The binder covers a mixed surface on its target, a pyridoxamine 5'-phosphate oxidase family protein from Phyllobacteriaceae: several strands, neighbouring helices rich in aromatic side chains, and loops that offer hydrogen bonds.

Target sequence: MANLATVNRDSGPRNAPVWFIWEEGTLWLLGSSDGSAVKHLERDPRCAVEIVHFDNDAGILLHLGLRGSATIEPMSSDRFKRLLHKYLGPQESWNQWFIDNVAQIDHPDGRMIRL

Starting minibinder, 79 residues: MSEELRELLRRYSSIHLFTAVGLYEQARREGLPGLLSYEEVARLIREVFEEARRTGESISDAGQYVLHVLTVQVEAARR

In silico complex, binder last:
């Protein structure tokens, strides 16, 4: 997961872990229109992201820090499915309940945070 | 999925909570060891959303916390 830092309306910081996918040089984060991260970024697009990769068995600890300005986009059905593929595994392995209820892909509160 | 969990999804509907429950259901189908029971997941959701109500946190932010907790558990179980 990515740790996303945003600026609150009182200029205070907020930090939360979010699902992310890196595609063709762009970082995409899962957001919601009613969520603090999206509300903060719509007012003040400045943010920072920290991504950590830890594999104790392989002796791996890597991290990447990013700073920049984010934009908010409508939920992309194809990108959300790729994000689900990353975290849940291949779509053909998804349980039947989730497949039947994936209408949340078009849920009006879904947003993509683009960095 | 239990009837309680379905009711919680309807009550606290958000992309975050829907995704969190989807991840948990997938992990159960995979037979991952050490997963919370349906009752324990329902309790987690109730407790998170009751705390959010007390603090004024939004439904979406509370759902995001549930998604975080379940993602960490599932990723640890997959190792």
């Amino acid at each position: 997961m990515a740790n996303l830092a945003t600026v609150n309306r009182d200029s205070g910081p907020r930090n939360a872990p979010v699902w992310f996918i890196w595609e063709e040089g762009t970082l995409w984060l899962l957001g919601s229109s009613d969520g603090s991260a999206v509300k903060h970024l719509e007012r003040d697009p400045r943010c920072a992201v920290e991504i950590v990769h830890f594999d104790n068995d392989a002796g791996i600890l890597l991290h990447l820090g990013l700073r920049g300005s984010a934009t908010i986009e409508p939920m992309s059905s194809d990108r959300f499915k790729r994000l689900l593929h990353k975290y849940l595994g291949p779509q053909e392995s998804w349980n039947q309940w989730f497949i039947d209820n994936v209408a949340q892909i078009d849920h009006p509160d879904g947003r993509m945070i683009r960095l | 999925m239990s009837e309680e969990l379905r009711e919680l999804l309807r009550r606290y509907s958000s992309i975050h909570l829907f995704t969190a429950v989807g991840l948990y259901e997938q992990a159960r189908r995979e037979g991952l060891p050490g997963l919370l029971s349906y009752e324990e997941v329902a309790r987690l959701i109730r407790e998170v959303f009751e705390e959010a109500r007390r603090t004024g946190e939004s439904i979406s932010d509370a759902g995001q916390y549930v998604l975080h907790v379940l993602t960490v558990q599932v990723e640890a179980a997959r190792r």

Binder helix 2 runs from the target's Leu30 and Phe80 across to its Trp94 and Trp97, while helix 4 lies against the target's Pro17, Trp19 and Ser36. Every structure and binding outcome described here is computed rather than measured. Each design is compared with its parent, the best design so far, and all substitutions are in the binder.

The first design combines Ile15Met and Leu23Asp. The predicted verdict is a large loss. In the parent, Ile15 sits among the target's Leu30, Met75 and Phe80, and Leu23 rests on target Leu88. The variant cannot be placed reliably on the target. A carboxylate beside a leucine is plausibly costly, but the two substitutions cannot be separated, and neither is kept.

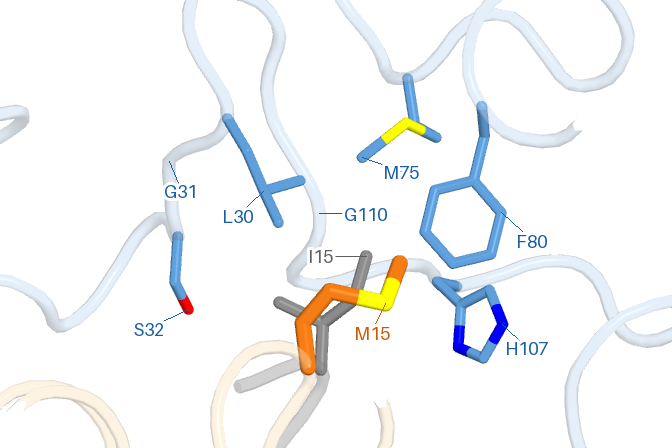
Ile15Met, with the old side chain gray, the new one orange, and target residues including Leu30, Met75 and Phe80 blue. Dashes in these pictures mark polar contacts in a single prediction; the text counts only contacts that most of the models share.

The verdict on Glu30Asn is essentially unchanged predicted binding. This helix 2 glutamate only grazes target Leu88, and asparagine merely brushes that residue and target Ser93. The position seems too peripheral to matter much, and the parent stays.

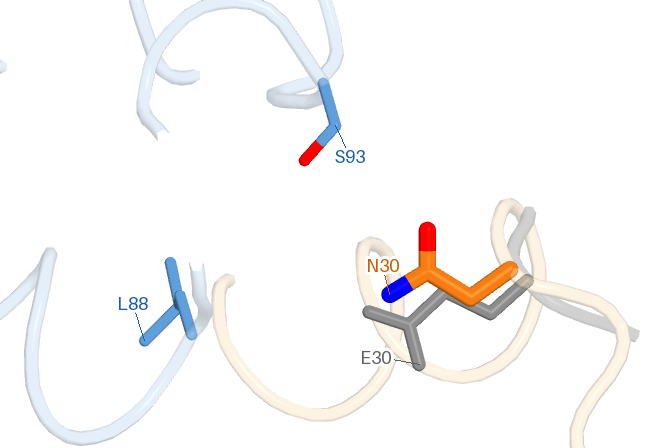
Glu30Asn beside target Leu88 and Ser93.

For Phe18His, Ser60Gln and Leu67Lys together, the binding outlook is likely neutral. Phe18 touches the target's Trp97, Phe98, Asn101 and Val102, whereas histidine keeps only Val102. Gln60 trades a hydrogen bond to target Ser32 for one to Asp109, and Lys67, like leucine, lies against target Trp19. Losses and gains may cancel, and the set is not adopted.

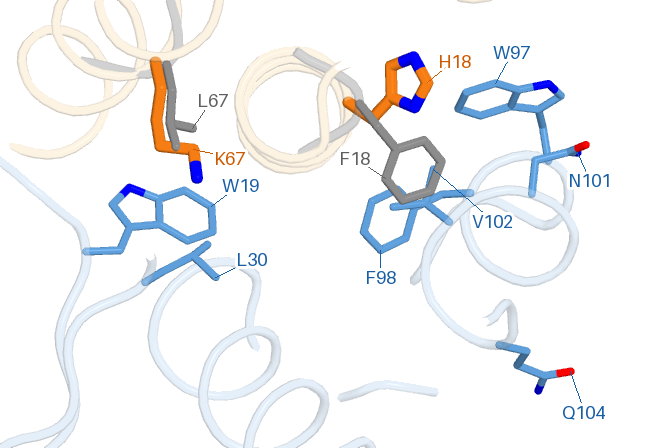
Phe18His and Leu67Lys with target Trp19, Trp97, Phe98 and Val102.

Set against the parent, the design with Gln26Asn, Ser60Ala and His68Tyr is predicted to bind better. Gln26 hydrogen-bonds to the target backbone at Ser93 and Asn95; the shorter asparagine does so at Leu88, Trp94 and Asn95. On helix 4, Ala60 gives up the bond to target Ser32, while Tyr68 keeps histidine's contacts with target Met1 and Pro17. A closer fit of the amide to the loop may explain the gain, though no substitution is isolated. All three are carried forward.

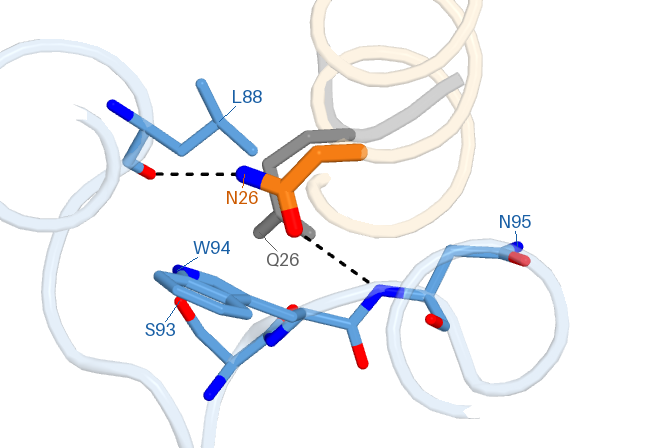
Gln26Asn with target Leu88, Ser93, Trp94 and Asn95.

Modelling says that Ser14Asn with Ile15Phe weakens the interface. Asn14, in a binder loop, loses serine's faint touch on target Asp109. Phe15 reaches the target's Met75 and His107 but loses Ser32 and Asp109, including the backbone hydrogen bond to the latter. The bulky ring may displace the start of helix 2. The pair is dropped.

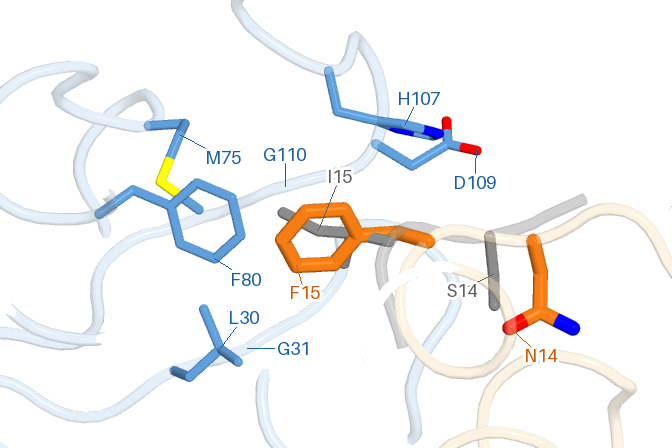
Ile15Phe and Ser14Asn near target Leu30, Phe80, His107 and Asp109.

Glu25Asp and Arg29Gln come next, and the result is a predicted gain. Glu25 lies against the target's Asn95 and Trp97, and the shorter aspartate hydrogen-bonds to both. Gln29 gives up arginine's bonds to the target backbone at Ser93 and Trp94 but still touches Asn95. Compact polar groups may suit this end of helix 2, although the credit belongs to the pair. This design becomes the parent.

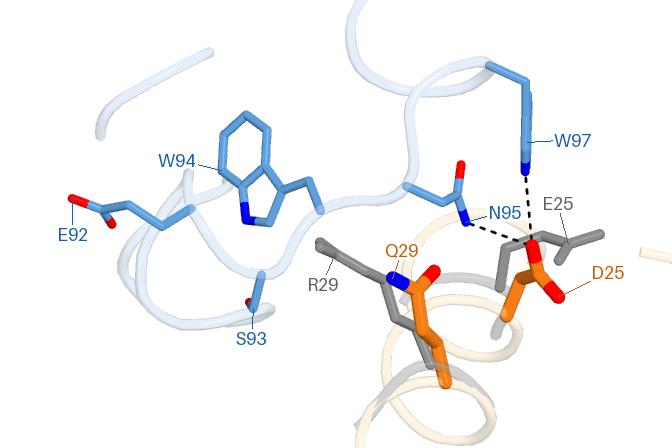
Arg29Gln and Glu25Asp facing target Ser93, Trp94, Asn95 and Trp97.

The computed verdict on Ile15Tyr is reduced binding. Tyrosine gains target Met75 but loses Leu30 and Asp109, along with the backbone hydrogen bond. Binder residues 18, 23 and 26 also shed contacts, suggesting that a large ring here disturbs the seating of the whole helix. Isoleucine stays.

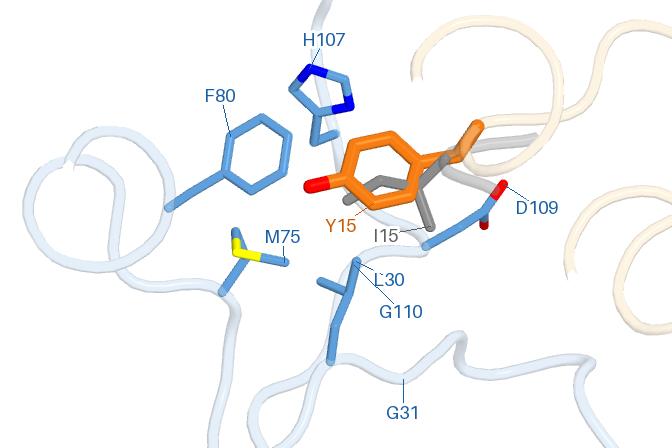
Ile15Tyr among target Leu30, Met75, Phe80 and Asp109.

With Ile15Thr and Gly22Ala, the predicted outlook is negative. Threonine keeps the backbone bond to target Asp109 and adds hydrogen bonds to Asp109 and Gly110, but no longer reaches Leu30 or His107. Ala22 meets target Phe98, which glycine scarcely approaches. The new polar bonds may not repay the lost nonpolar packing, or the added methyl may crowd the helix. Neither substitution is kept.

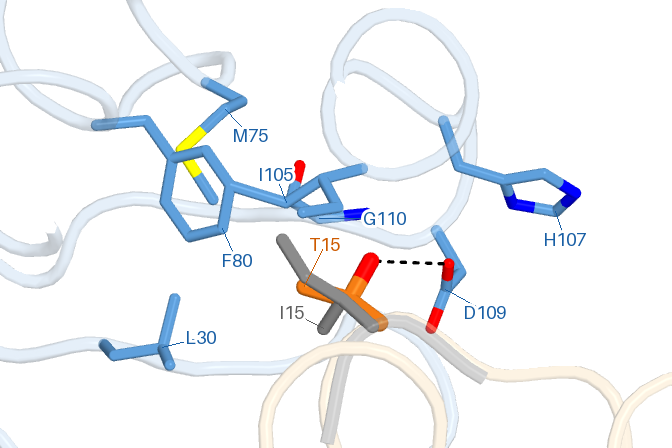
Ile15Thr with target Leu30, Phe80, Asp109 and Gly110.

Compared with the parent, the design carrying His16Ser, Asn26Thr and Arg78Leu is far inferior in predicted binding. Ser16 loses histidine's contact with target Leu30, Thr26 keeps target Trp94 but loses Leu88, and Leu78 cannot replace arginine's hydrogen bond to the backbone of that same leucine. Loosening three separate sites probably adds up, and the parent stands.

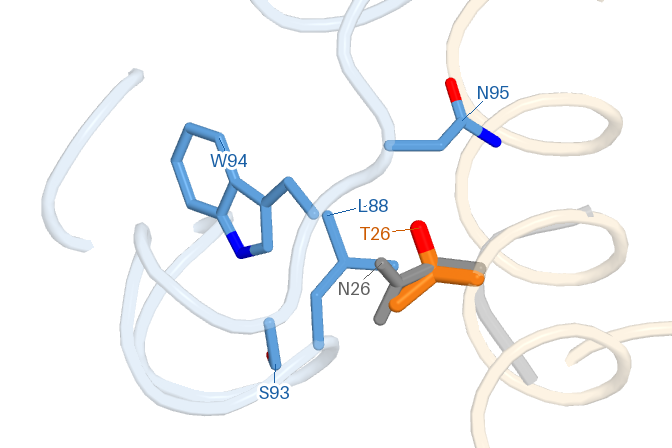
Asn26Thr beside target Leu88, Trp94 and Asn95.

In the model, the reversion Tyr68His leaves the interface about as strong as before. Either ring rests on the target's Met1 and Pro17. This suggests that the earlier three-way gain owes more to binder position 26 or 60. Tyrosine remains in the parent.

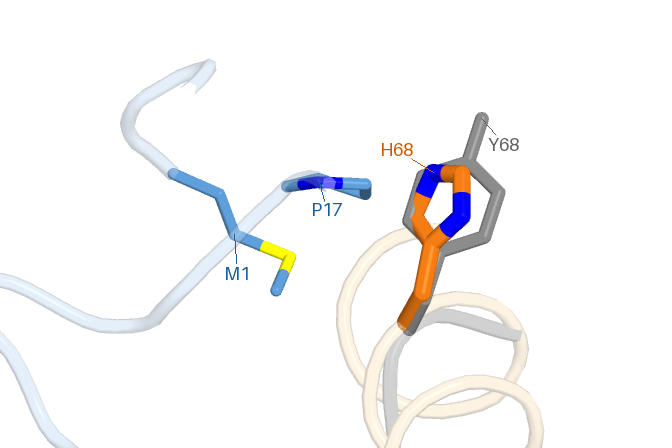
Tyr68His against target Met1 and Pro17.

Ala60Tyr, Asp61Arg and Gln64Glu are assessed together, and the prediction is a large loss. In the parent, Ala60 touches target Asp34, Asp61 hydrogen-bonds to target Ser36, and Gln64 skims target Pro17. No dependable bound arrangement emerges for the variant. Because Asp61 pairs with target Arg14 in the starting complex, charge repulsion is one possible cause, and the bulk of Tyr60 is another. All three are discarded.

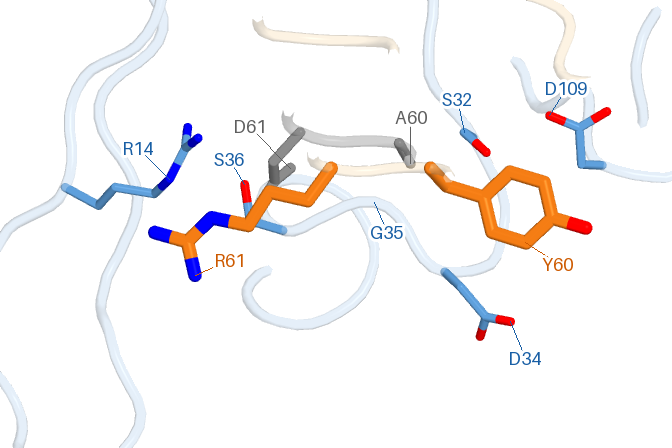
Asp61Arg and Ala60Tyr near target Arg14, Asp34 and Ser36.

The verdict on Phe18Met is improved predicted binding. Methionine keeps the target's Trp97 and His107 while releasing Phe98, Asn101 and Val102, and binder Asn26 now reaches target Phe98. The contacts alone do not explain the gain, though a flexible side chain may let the helix settle more comfortably. Met18 enters the parent.

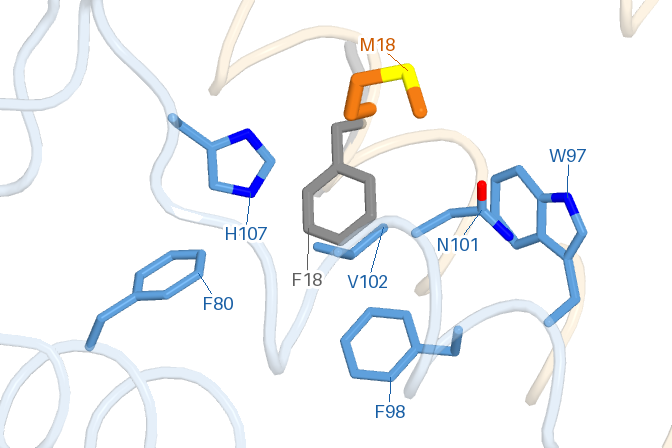
Phe18Met among target Trp97, Phe98, Val102 and His107.

The modelled outlook for Ile15Phe with Ser58Pro is negative. Phe15 again gains target Met75 at the expense of the backbone bond to Asp109. In the loop before helix 4, proline removes serine's hydrogen bond to the backbone of target Asp34. Either loss could matter, and the parent is retained.

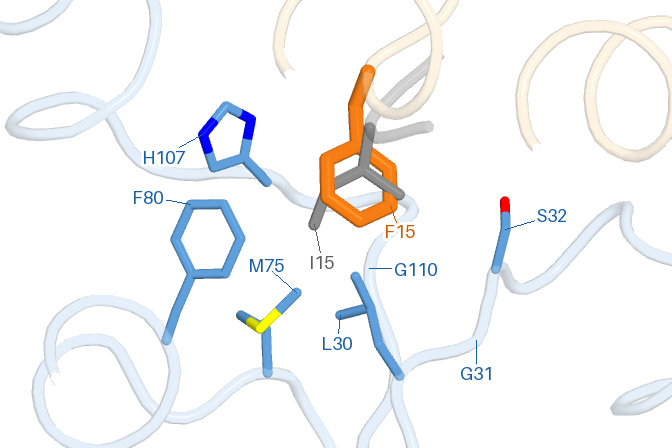
Ile15Phe with target Leu30, Ser32, Met75 and Phe80.

Weighed against the parent, the Ser13Pro, Asn26Gln and Tyr65Phe design is expected to bind less well. Binder positions 13 and 65 make no lasting target contact before or after. Gln26 adds hydrogen bonds to the target's Ser93 and Asn95 but loses Phe98, and binder Ile15, Ser58 and Asp61 also lose contacts. The longer amide may shift the binder, or the other substitutions may alter its shape. None is carried forward.

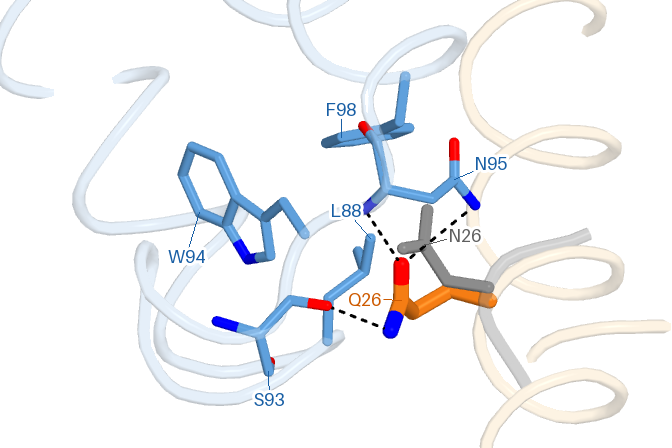
Asn26Gln with target Ser93, Trp94, Asn95 and Phe98.

Modelling indicates that Ile15Phe alone weakens the interface. The ring gains target Met75 but loses Ser32 and the backbone bond to Asp109, while binder His16 slips off target Leu30. Phenylalanine is thus unfavorable by itself, and probably contributes to both earlier losses that include it. The parent is unchanged.

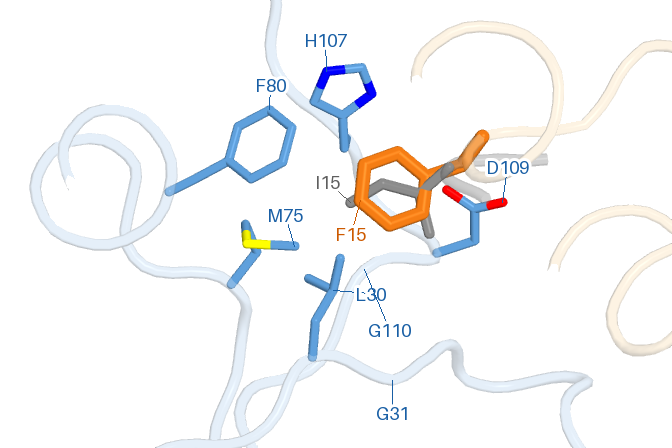
Ile15Phe among target Leu30, Met75, His107 and Asp109.

For Thr19Leu, the predicted result is neutral. Leucine keeps threonine's contact with target Trp19 and extends to Phe80, but binder Ile15 loses its hold on target Leu30 and Phe80. The two side chains appear to compete for the same space, so packing is redistributed with little net benefit. Threonine stays.

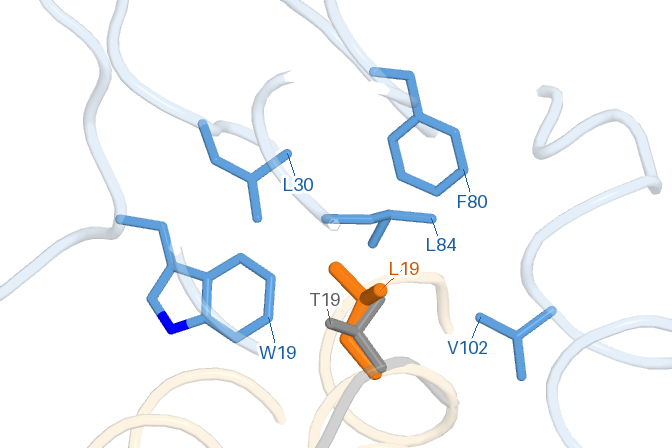
Thr19Leu with target Trp19, Leu30 and Phe80.

The best design overall carries Phe18Met, Glu25Asp, Gln26Asn, Arg29Gln, Ser60Ala and His68Tyr. It is predicted to bind far better than the starting minibinder, and its interface is modelled with confidence.

Final sequence: MSEELRELLRRYSSIHLMTAVGLYDNARQEGLPGLLSYEEVARLIREVFEEARRTGESIADAGQYVLYVLTVQVEAARR

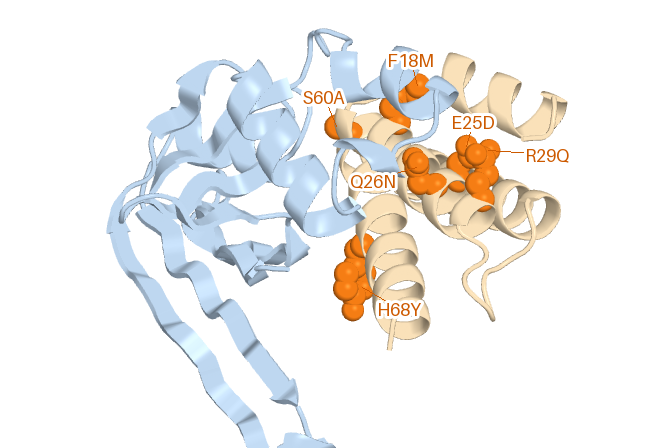
The final complex, with the target pale blue, the binder pale orange, and side chains that differ from the start as orange spheres.

The predictions favor a binder anchored by a medium-sized, branched, nonpolar residue at position 15. Isoleucine there meets the target's Leu30 and Phe80 while preserving the backbone hydrogen bond to Asp109. Further along helix 2, they favor methionine over phenylalanine at 18, against target Trp97 and His107, and the shorter polar set of Asp25, Asn26 and Gln29 around target Asn95, although these three arrive only in combinations.

The favored design also keeps His16 against target Leu30, Ser58 and a small Ala60 beside target Asp34, an acidic Asp61 facing target Arg14 and Ser36, and Arg78 bonded to the backbone of target Leu88. Binder positions 19, 30 and 68 tolerate the alternatives tried. The clearest thing to avoid is an aromatic ring at 15. Combined substitutions also caution against an acid at 23, bulk and positive charge at 60 and 61, and stripping contacts from 16, 26 and 78 at once. On this surface, extra contacts or hydrogen bonds do not by themselves improve predicted binding, and the fit of each helix as a whole appears to matter more.